# Fitting a nanobody to a DUF2624 protein

The surface this nanobody covers is a patch of helices and loops, with hydrophobic side chains interspersed with lysines. It belongs to a DUF2624 domain-containing protein from a Bacillota bacterium. All structures and effects on binding described here are computed, not measured.

Target sequence, possibly one domain of the protein: MMNDMYALFISTLTPETAIKLAKKYGVNFTMEEAKIIVPFIKAHKNELKKENKAKLMAEGKKVVAPETYRKIEQLINRVM

Starting binder: QVQLVESGGGSVQAGGSLRLSCAASGVLFRILLMGWFRQAPGKQREFVAAIFVVLGIAYYADSVKGRFTITRDNAKNTMYLQMDSLKPEDTAVYYCNALTFTRGDWFYDYWGQGTQVTVSS

Modelled complex:
Amino acid sequence: MMNDMYALFISTLTPETAIKLAKKYGVNFTMEEAKIIVPFIKAHKNELKKENKAKLMAEGKKVVAPETYRKIEQLINRVM
Amino acid sequence: QVQLVESGGGSVQAGGSLRLSCAASGVLFRILLMGWFRQAPGKQREFVAAIFVVLGIAYYADSVKGRFTITRDNAKNTMYLQMDSLKPEDTAVYYCNALTFTRGDWFYDYWGQGTQVTVSS
């Protein structure tokens, strides 16, 4: 039950939704960036926890451009 | 912190309608989804409906699809559940939920205290 909203959020996340969420927090992703970020998030759905932050950021750095990585850091800093 | 207050519950005859409200207060900036769950006596809490706050896209359990409509008033930070064509099996305590992204736990759920909906045949 307590996992139902999280599971729903992850399963329904799309590149379009991700762009609009990030924009609410002042970060603008392109569609091309979001099409990389969203599958990464879904692939790691069981690891999106504070104790895995360093690991996830390191793995994310390998799959996105440096500019995209900086935007991800900016987003995380604003919501955290 | 986020606080959620439900209202609008009550008793109605089968076929009738009710409108539930959930007002959110506190640190609203981090809310990703809001939704409704329900729990009938002796049963596990089950998903009813959710709304993606930014886009207003709604998701429904199959048992309520076509009968229930979830909406949100962004200006009032209030979520609504319009319940039409109510059936006795809709009788339950309805709980508002908000999924947030927080620094401490990354994803964290806030719950209201619940509002009773009773549908008599």
């Amino acid at each position: 039950m307590m996992n139902d909203m999280y599971a729903l959020f992850i399963s329904t996340l799309t590149p379009e939704t991700a762009i609009k969420l990030a924009k609410k927090y002042g970060v603008n992703f392109t569609m091309e960036e979001a099409k990389i970020i969203v599958p990464f998030i879904k692939a790691h759905k069981n690891e999106l926890k504070k104790e895995n932050k360093a690991k996830l950021m390191a793995e994310g750095k390998k799959v996105v451009a440096p500019e995209t990585y900086r935007k991800i850091e900016q987003l995380i800093n604003r919501v955290m | 912190q986020v606080q959620l207050v439900e209202s609008g519950g009550g008793s109605v005859q089968a076929g009738g309608s009710l409108r539930l409200s959930c007002a959110a207060s506190g640190v609203l900036f981090r809310i990703l989804l809001m939704g409704w769950f329900r729990q009938a006596p002796g049963k596990q809490r089950e998903f009813v409906a959710a709304i993606f706050v930014v886009l207003g896209i709604a998701y429904y359990a199959d048992s309520v699809k076509g009968r229930f409509t979830i909406t949100r008033d962004n200006a009032k930070n209030t979520m609504y559940l319009q319940m039409d064509s109510l059936k006795p099996e809709d009788t339950a305590v309805y709980y508002c939920n908000a999924l947030t992204f927080t620094r401490g736990d990354w994803f964290y759920d806030y719950w209201g205290q619940g509002t009773q909906v009773t549908v008599s045949s």

Numbering runs sequentially along each chain, without an antibody scheme. Each step edits the reference, meaning the best binder so far, and only edits that improve on it are carried forward.

## The CDR1 and CDR3 loops

Step 1 combines F29->H and F107->V. Binder F29 rests on target Y25 and makes a backbone hydrogen bond to it, while F107 lies against target Y6, F9 and L48. The edits are predicted to compromise affinity. Histidine keeps the bond but loses the packing, and valine reaches only target Y6, so reduced hydrophobic contact is a likely cause.

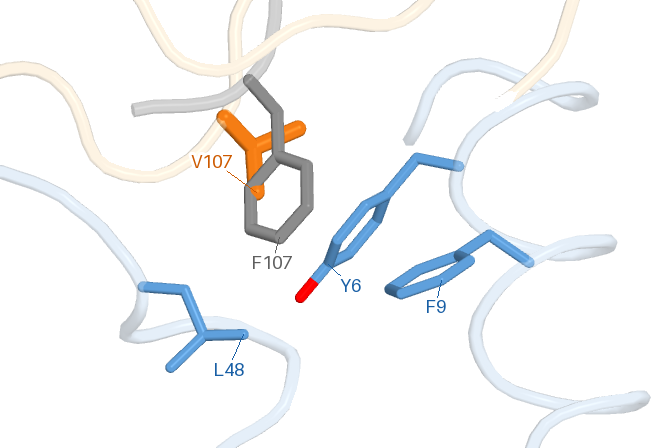
F107->V beside target Y6, F9 and L48, with the old side chain gray, the new one orange and target residues blue. Dashes in these pictures mark polar contacts in a single prediction; only those that persist from model to model count as bonds in the text.

Step 2 makes R30->L, R103->Y and D109->W. Binder R30 hydrogen-bonds to the backbone of target V79, R103 leans on target M80, and D109 grazes target M5. If tested, this variant should come out behind the reference. On the target, leucine meets V79, tyrosine meets K53, I76 and M80, and tryptophan meets M2. The added packing may not repay the lost hydrogen bond.

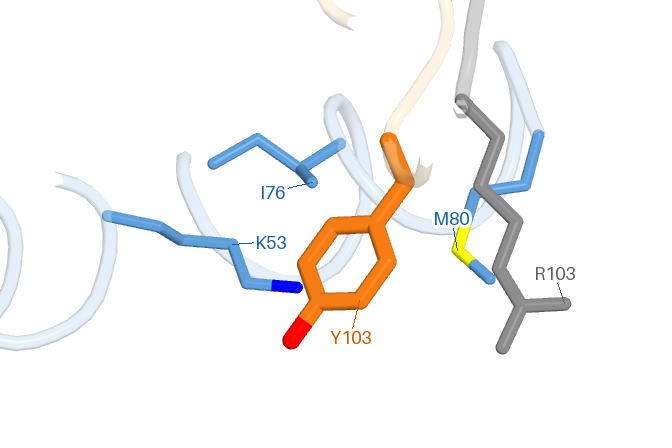
R103->Y with target K53, I76 and M80.

Step 3 pairs I31->F with G35->W, at positions that only brush target Y25 and M5, respectively. Modelled binding moves sharply downward. The binder can no longer be placed reliably, so there are no new contacts to interpret. Possibly tryptophan finds no room where glycine sat.

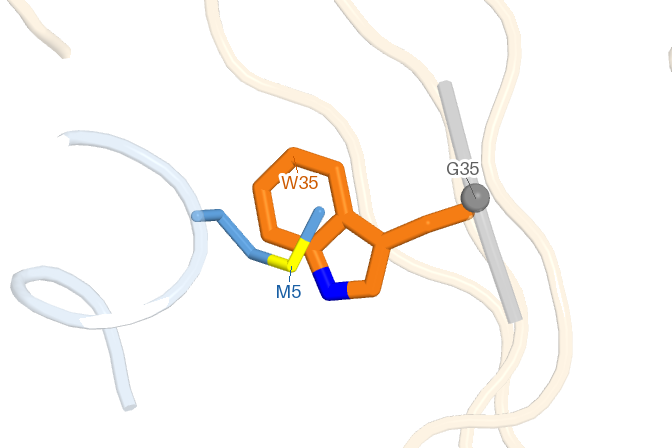
G35->W with target M5.

## Around target F9 and the C-terminus

Step 4 introduces F52->I and F101->I. Binder F52 contacts target F9, and F101 covers target V79 and M80. The edits boost predicted affinity, and both enter the reference. Binder I101 keeps the same partners, I52 has no stable one, and R103 gains a hydrogen bond to the backbone of target M80. Smaller side chains may let the loops settle better, though neither edit can be credited alone.

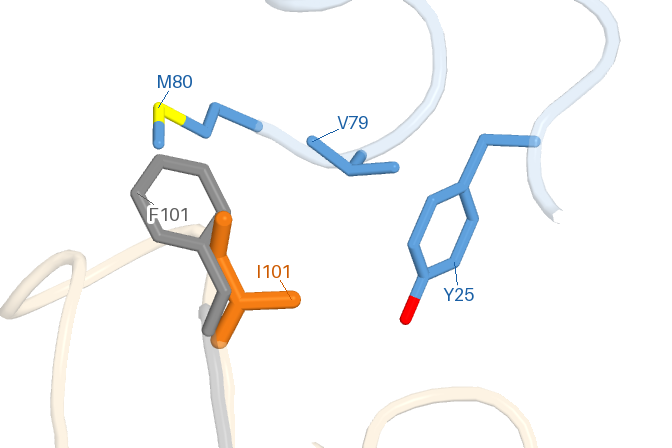
F101->I among target Y25, V79 and M80.

Step 5 tries R30->I and F107->I, replacing the arginine bonded to target V79 and the ring against target Y6, F9 and L48. In a test, this pair would be expected to trail the reference. Binder I30 touches target Y25 and V79 without the hydrogen bond, and I107 misses target F9. Hydrophobic character alone seems insufficient to replace what is lost.

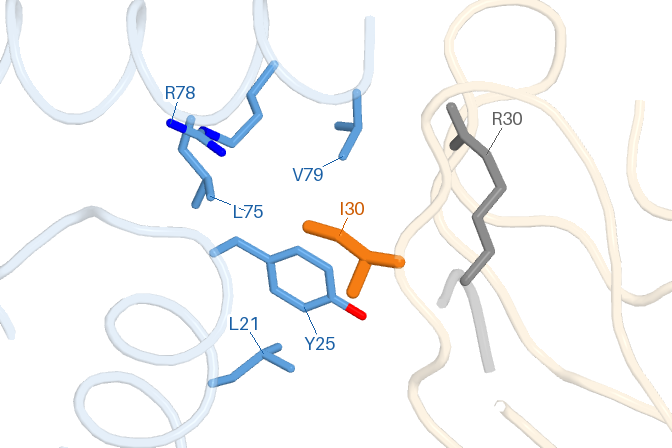
R30->I with target L21, Y25, L75, R78 and V79.

Step 6 makes M34->E and F107->H. Binder M34 skims target M5, and F107 again starts against target Y6, F9 and L48. Computed binding falls relative to the reference. Glutamate remains marginal to the interface. Histidine holds target Y6 and L48 and bonds to the latter's backbone, but gives up F9. That loss, along with binder R30's hydrogen bond, may outweigh the gain.

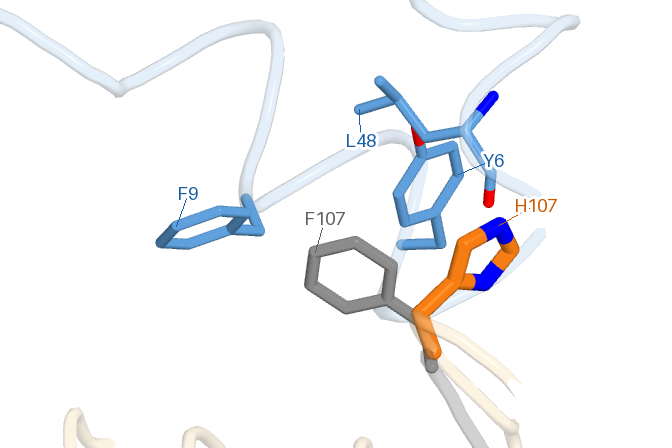
F107->H beside target Y6, F9 and L48.

## Near the target's lysines

Step 7 brings together F29->D, T100->A and G104->E. Binder F29 packs against and backbone-bonds to target Y25, T100 has no lasting target contact, and G104 grazes target K50. The edits are predicted to raise affinity, and all three join the reference. Binder D29 makes backbone hydrogen bonds to target K24 and Y25, R30 gains packing on target Y25 and V79, and L32 reaches target L21. Binder A100 and E104 add no contacts. A better-seated CDR1 could explain the gain, as could acidic groups near lysines, although no salt bridge appears.

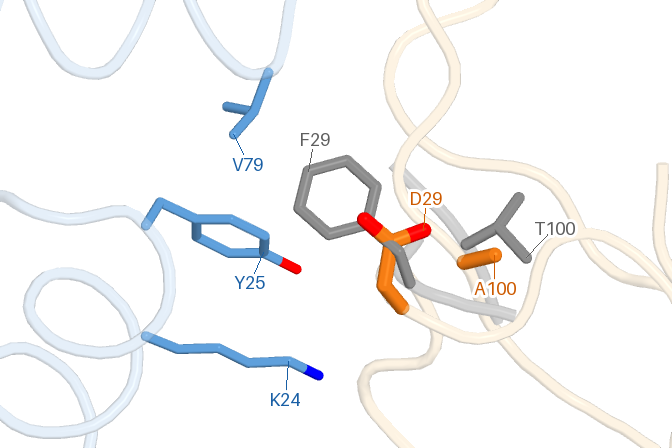
F29->D and T100->A with target K24, Y25 and V79.

Step 8 combines Y59->L and W106->E. Binder Y59 rests on target L8 and T12, while W106 spans target L48, K49, K50, K53, L56 and M80. If tested, the variant should fall far behind the reference. Leucine retains only target L8. Glutamate holds only target K50, with a hydrogen bond to its backbone, and binder D29 loses its bonds. The lysine-rich site probably suits a broad ring, which can cover leucines and lysine carbon chains, better than a charge.

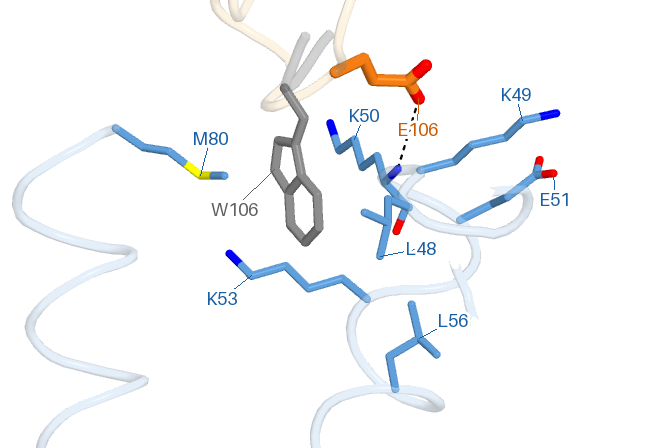
W106->E with target L48, K49, K50, K53, L56 and M80.

## The target's two ends

Step 9 makes L99->P and D109->E. Binder L99 sits against target M5, Y6 and F9, and D109 lightly touches target N3 and M5. In the model, binding drops steeply. Proline contacts target N3 and M5, glutamate hydrogen-bonds to that N3, and the binder shifts, losing its D29 bonds. Proline may both distort CDR3 and leave the target's aromatic rings poorly covered.

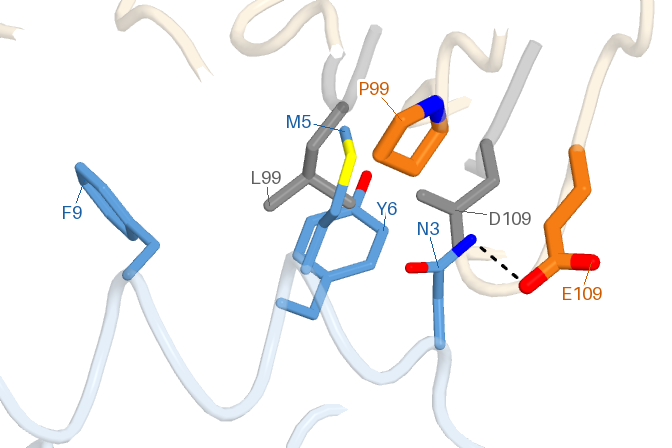
L99->P and D109->E with target N3, M5, Y6 and F9.

Step 10 pairs R103->Y with D109->K. Binder R103 now lies on target M80 and hydrogen-bonds to the target backbone at N77, R78 and M80; D109 skims target N3 and M5. The edits weaken predicted affinity. Tyrosine packs against target K50 and M80, and lysine forms a salt bridge with target D4. The bridge apparently cannot make up for arginine's hydrogen bonds.

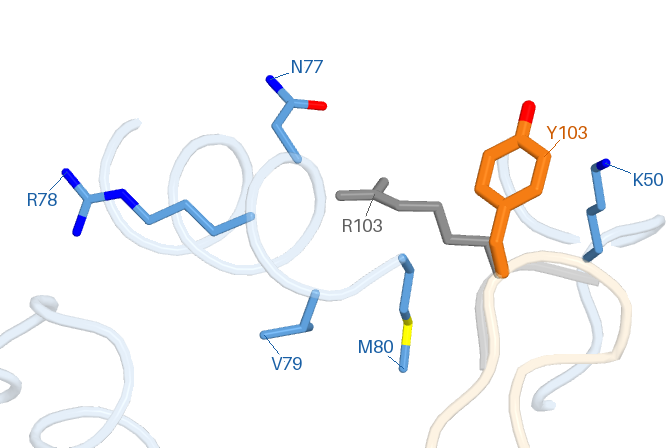
R103->Y with target K50, N77, R78, V79 and M80.

## Target Y25 and the hydrophobic patch

Step 11 introduces R30->N, Y59->P and F107->V. Binder R30 now touches target Y25 and V79 and bonds to the backbone of target R78. Binder Y59 covers target L8 and T12, and F107 covers target Y6, F9, L48 and M80. This variant is expected to test far below the reference. Asparagine hydrogen-bonds to target Y25 and V79, but proline hardly reaches target L8 and valine keeps only target Y6. Losing both rings, along with binder D29's bonds, plausibly dominates.

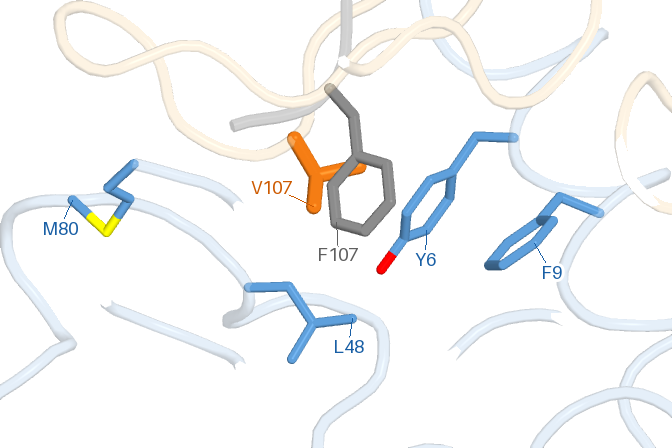
F107->V with target Y6, F9, L48 and M80.

Step 12 tries R30->G and D109->S. The arginine engages target Y25, R78 and V79, and the aspartate brushes target N3 and M5. Modelled binding moves downward. Glycine scarcely meets target Y25, and serine has no steady partner. Binder D29 also releases target K24, and L32 releases target L21, suggesting that arginine helps seat CDR1.

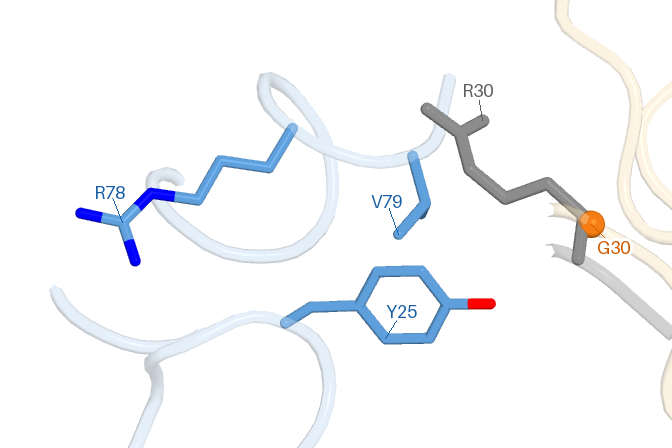
R30->G beside target Y25, R78 and V79.

Step 13 combines Y59->L and L99->V. The tyrosine lies on target L8 and T12, the leucine on target M5, Y6 and F9. The edits are predicted to compromise affinity severely. Binder L59 retains only target L8, V99 retains only target M5, and the binder's D29 bonds disappear. Both replacements are hydrophobic but probably too short to cover this helix.

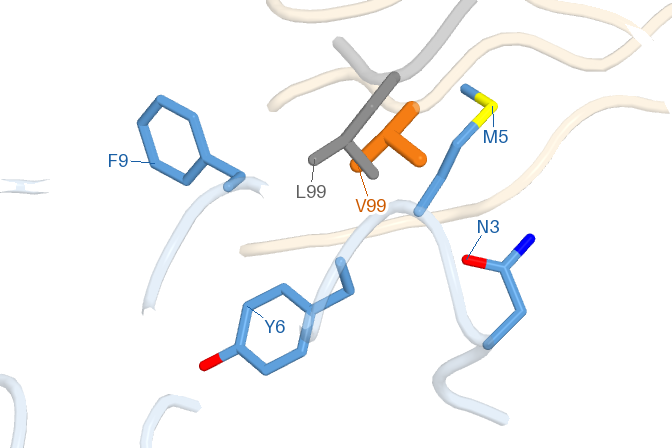
L99->V with target N3, M5, Y6 and F9.

Step 14 makes R30->W and N97->L. Binder R30 contacts target Y25, R78 and V79, and N97 touches target M5. If tested, the pair should rank far behind the reference. Both new residues keep the old packing partners, but hydrogen bonds to target R78 and Y25 are lost. Tryptophan may unsettle CDR1, though the contacts do not fully explain so large a drop.

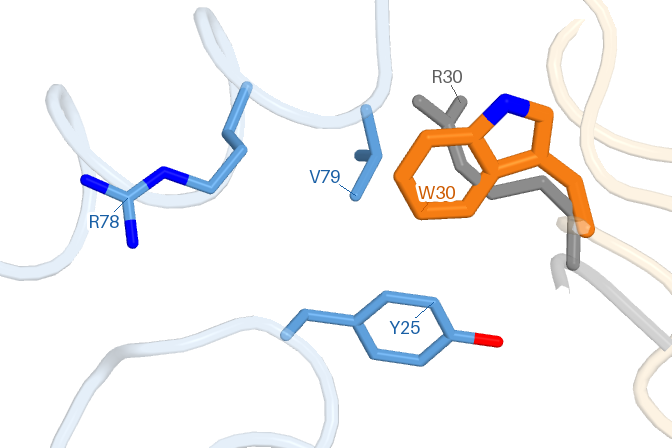
R30->W beside target Y25, R78 and V79.

## The target's K50 loop and N-terminal helices

Step 15 pairs W106->V with D109->N. Binder W106 stretches across target L48, K49, K50, K53, L56 and M80, while D109 grazes target N3 and M5. Computed binding moves far downward. Valine reaches only target L48 and K49. Asparagine adds hydrogen bonds to target D4 and M5, but binder D29 loses its own. As in step 8, removing the large ring is a likely cause.

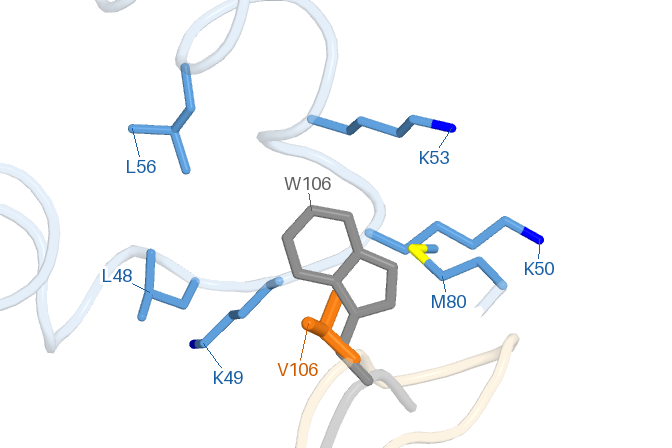
W106->V with target L48, K49, K50, K53, L56 and M80.

Step 16 introduces L33->A and L55->S. Binder L33 touches target M5, L8 and F9, and L55 touches target E16, T17 and K20. The edits boost predicted affinity, and both are kept. Alanine retains only target M5, and serine just brushes target T17. However, binder I52 now packs against target L8 and F9, and V54 reaches target T17, while F107 leaves target F9. Trimming these side chains may let CDR2 settle closer.

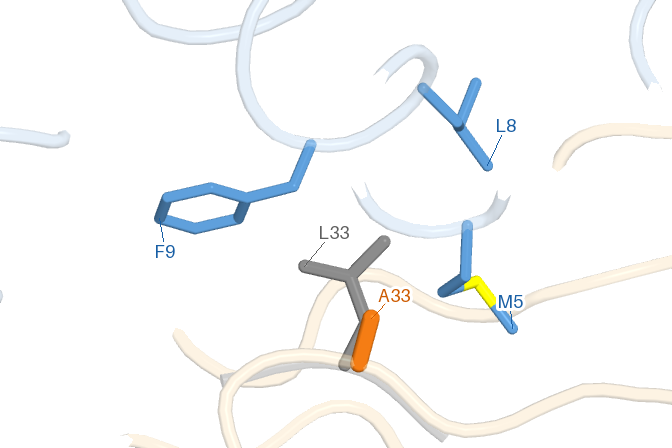
L33->A beside target M5, L8 and F9.

## The interface as a whole

The best design comes from step 16 and carries F29->D, L33->A, F52->I, L55->S, T100->A, F101->I and G104->E. It is predicted to bind far better than the starting binder, and its interface is modelled with confidence.

Final binder: QVQLVESGGGSVQAGGSLRLSCAASGVLDRILAMGWFRQAPGKQREFVAAIIVVSGIAYYADSVKGRFTITRDNAKNTMYLQMDSLKPEDTAVYYCNALAITREDWFYDYWGQGTQVTVSS

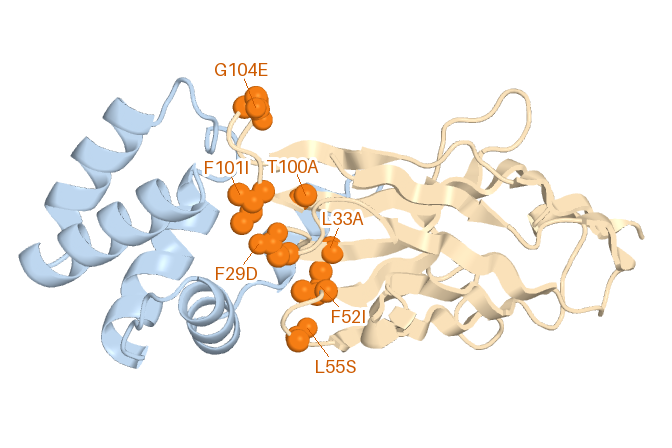
The final complex, with the target pale blue, the binder pale orange and side chains that differ from the start as orange spheres.

Because every step changes several residues, preferences at single positions are inferences. In CDR3, the predictions favor large hydrophobic side chains: W106 across the target's K50 region, L99 against target M5, Y6 and F9, and F107 against target Y6 and L48. In CDR2, they favor Y59 over target L8 and T12. Near the target's C-terminus they favor binder R30 and R103, which can both pack and donate hydrogen bonds, although the final model shows only their packing. Binder D29 supplies backbone bonds to target K24 and Y25.

Elsewhere, the predictions favor less bulk, with isoleucine at binder positions 52 and 101 and small residues at 33 and 55. They argue against shrinking binder Y59, L99, W106 or F107, replacing either arginine, or enlarging positions 31 and 35 together. New polar contacts at binder position 109 never rescue a variant here, so the model favors keeping the main hydrophobic contacts intact while giving the neighboring loops room to fit.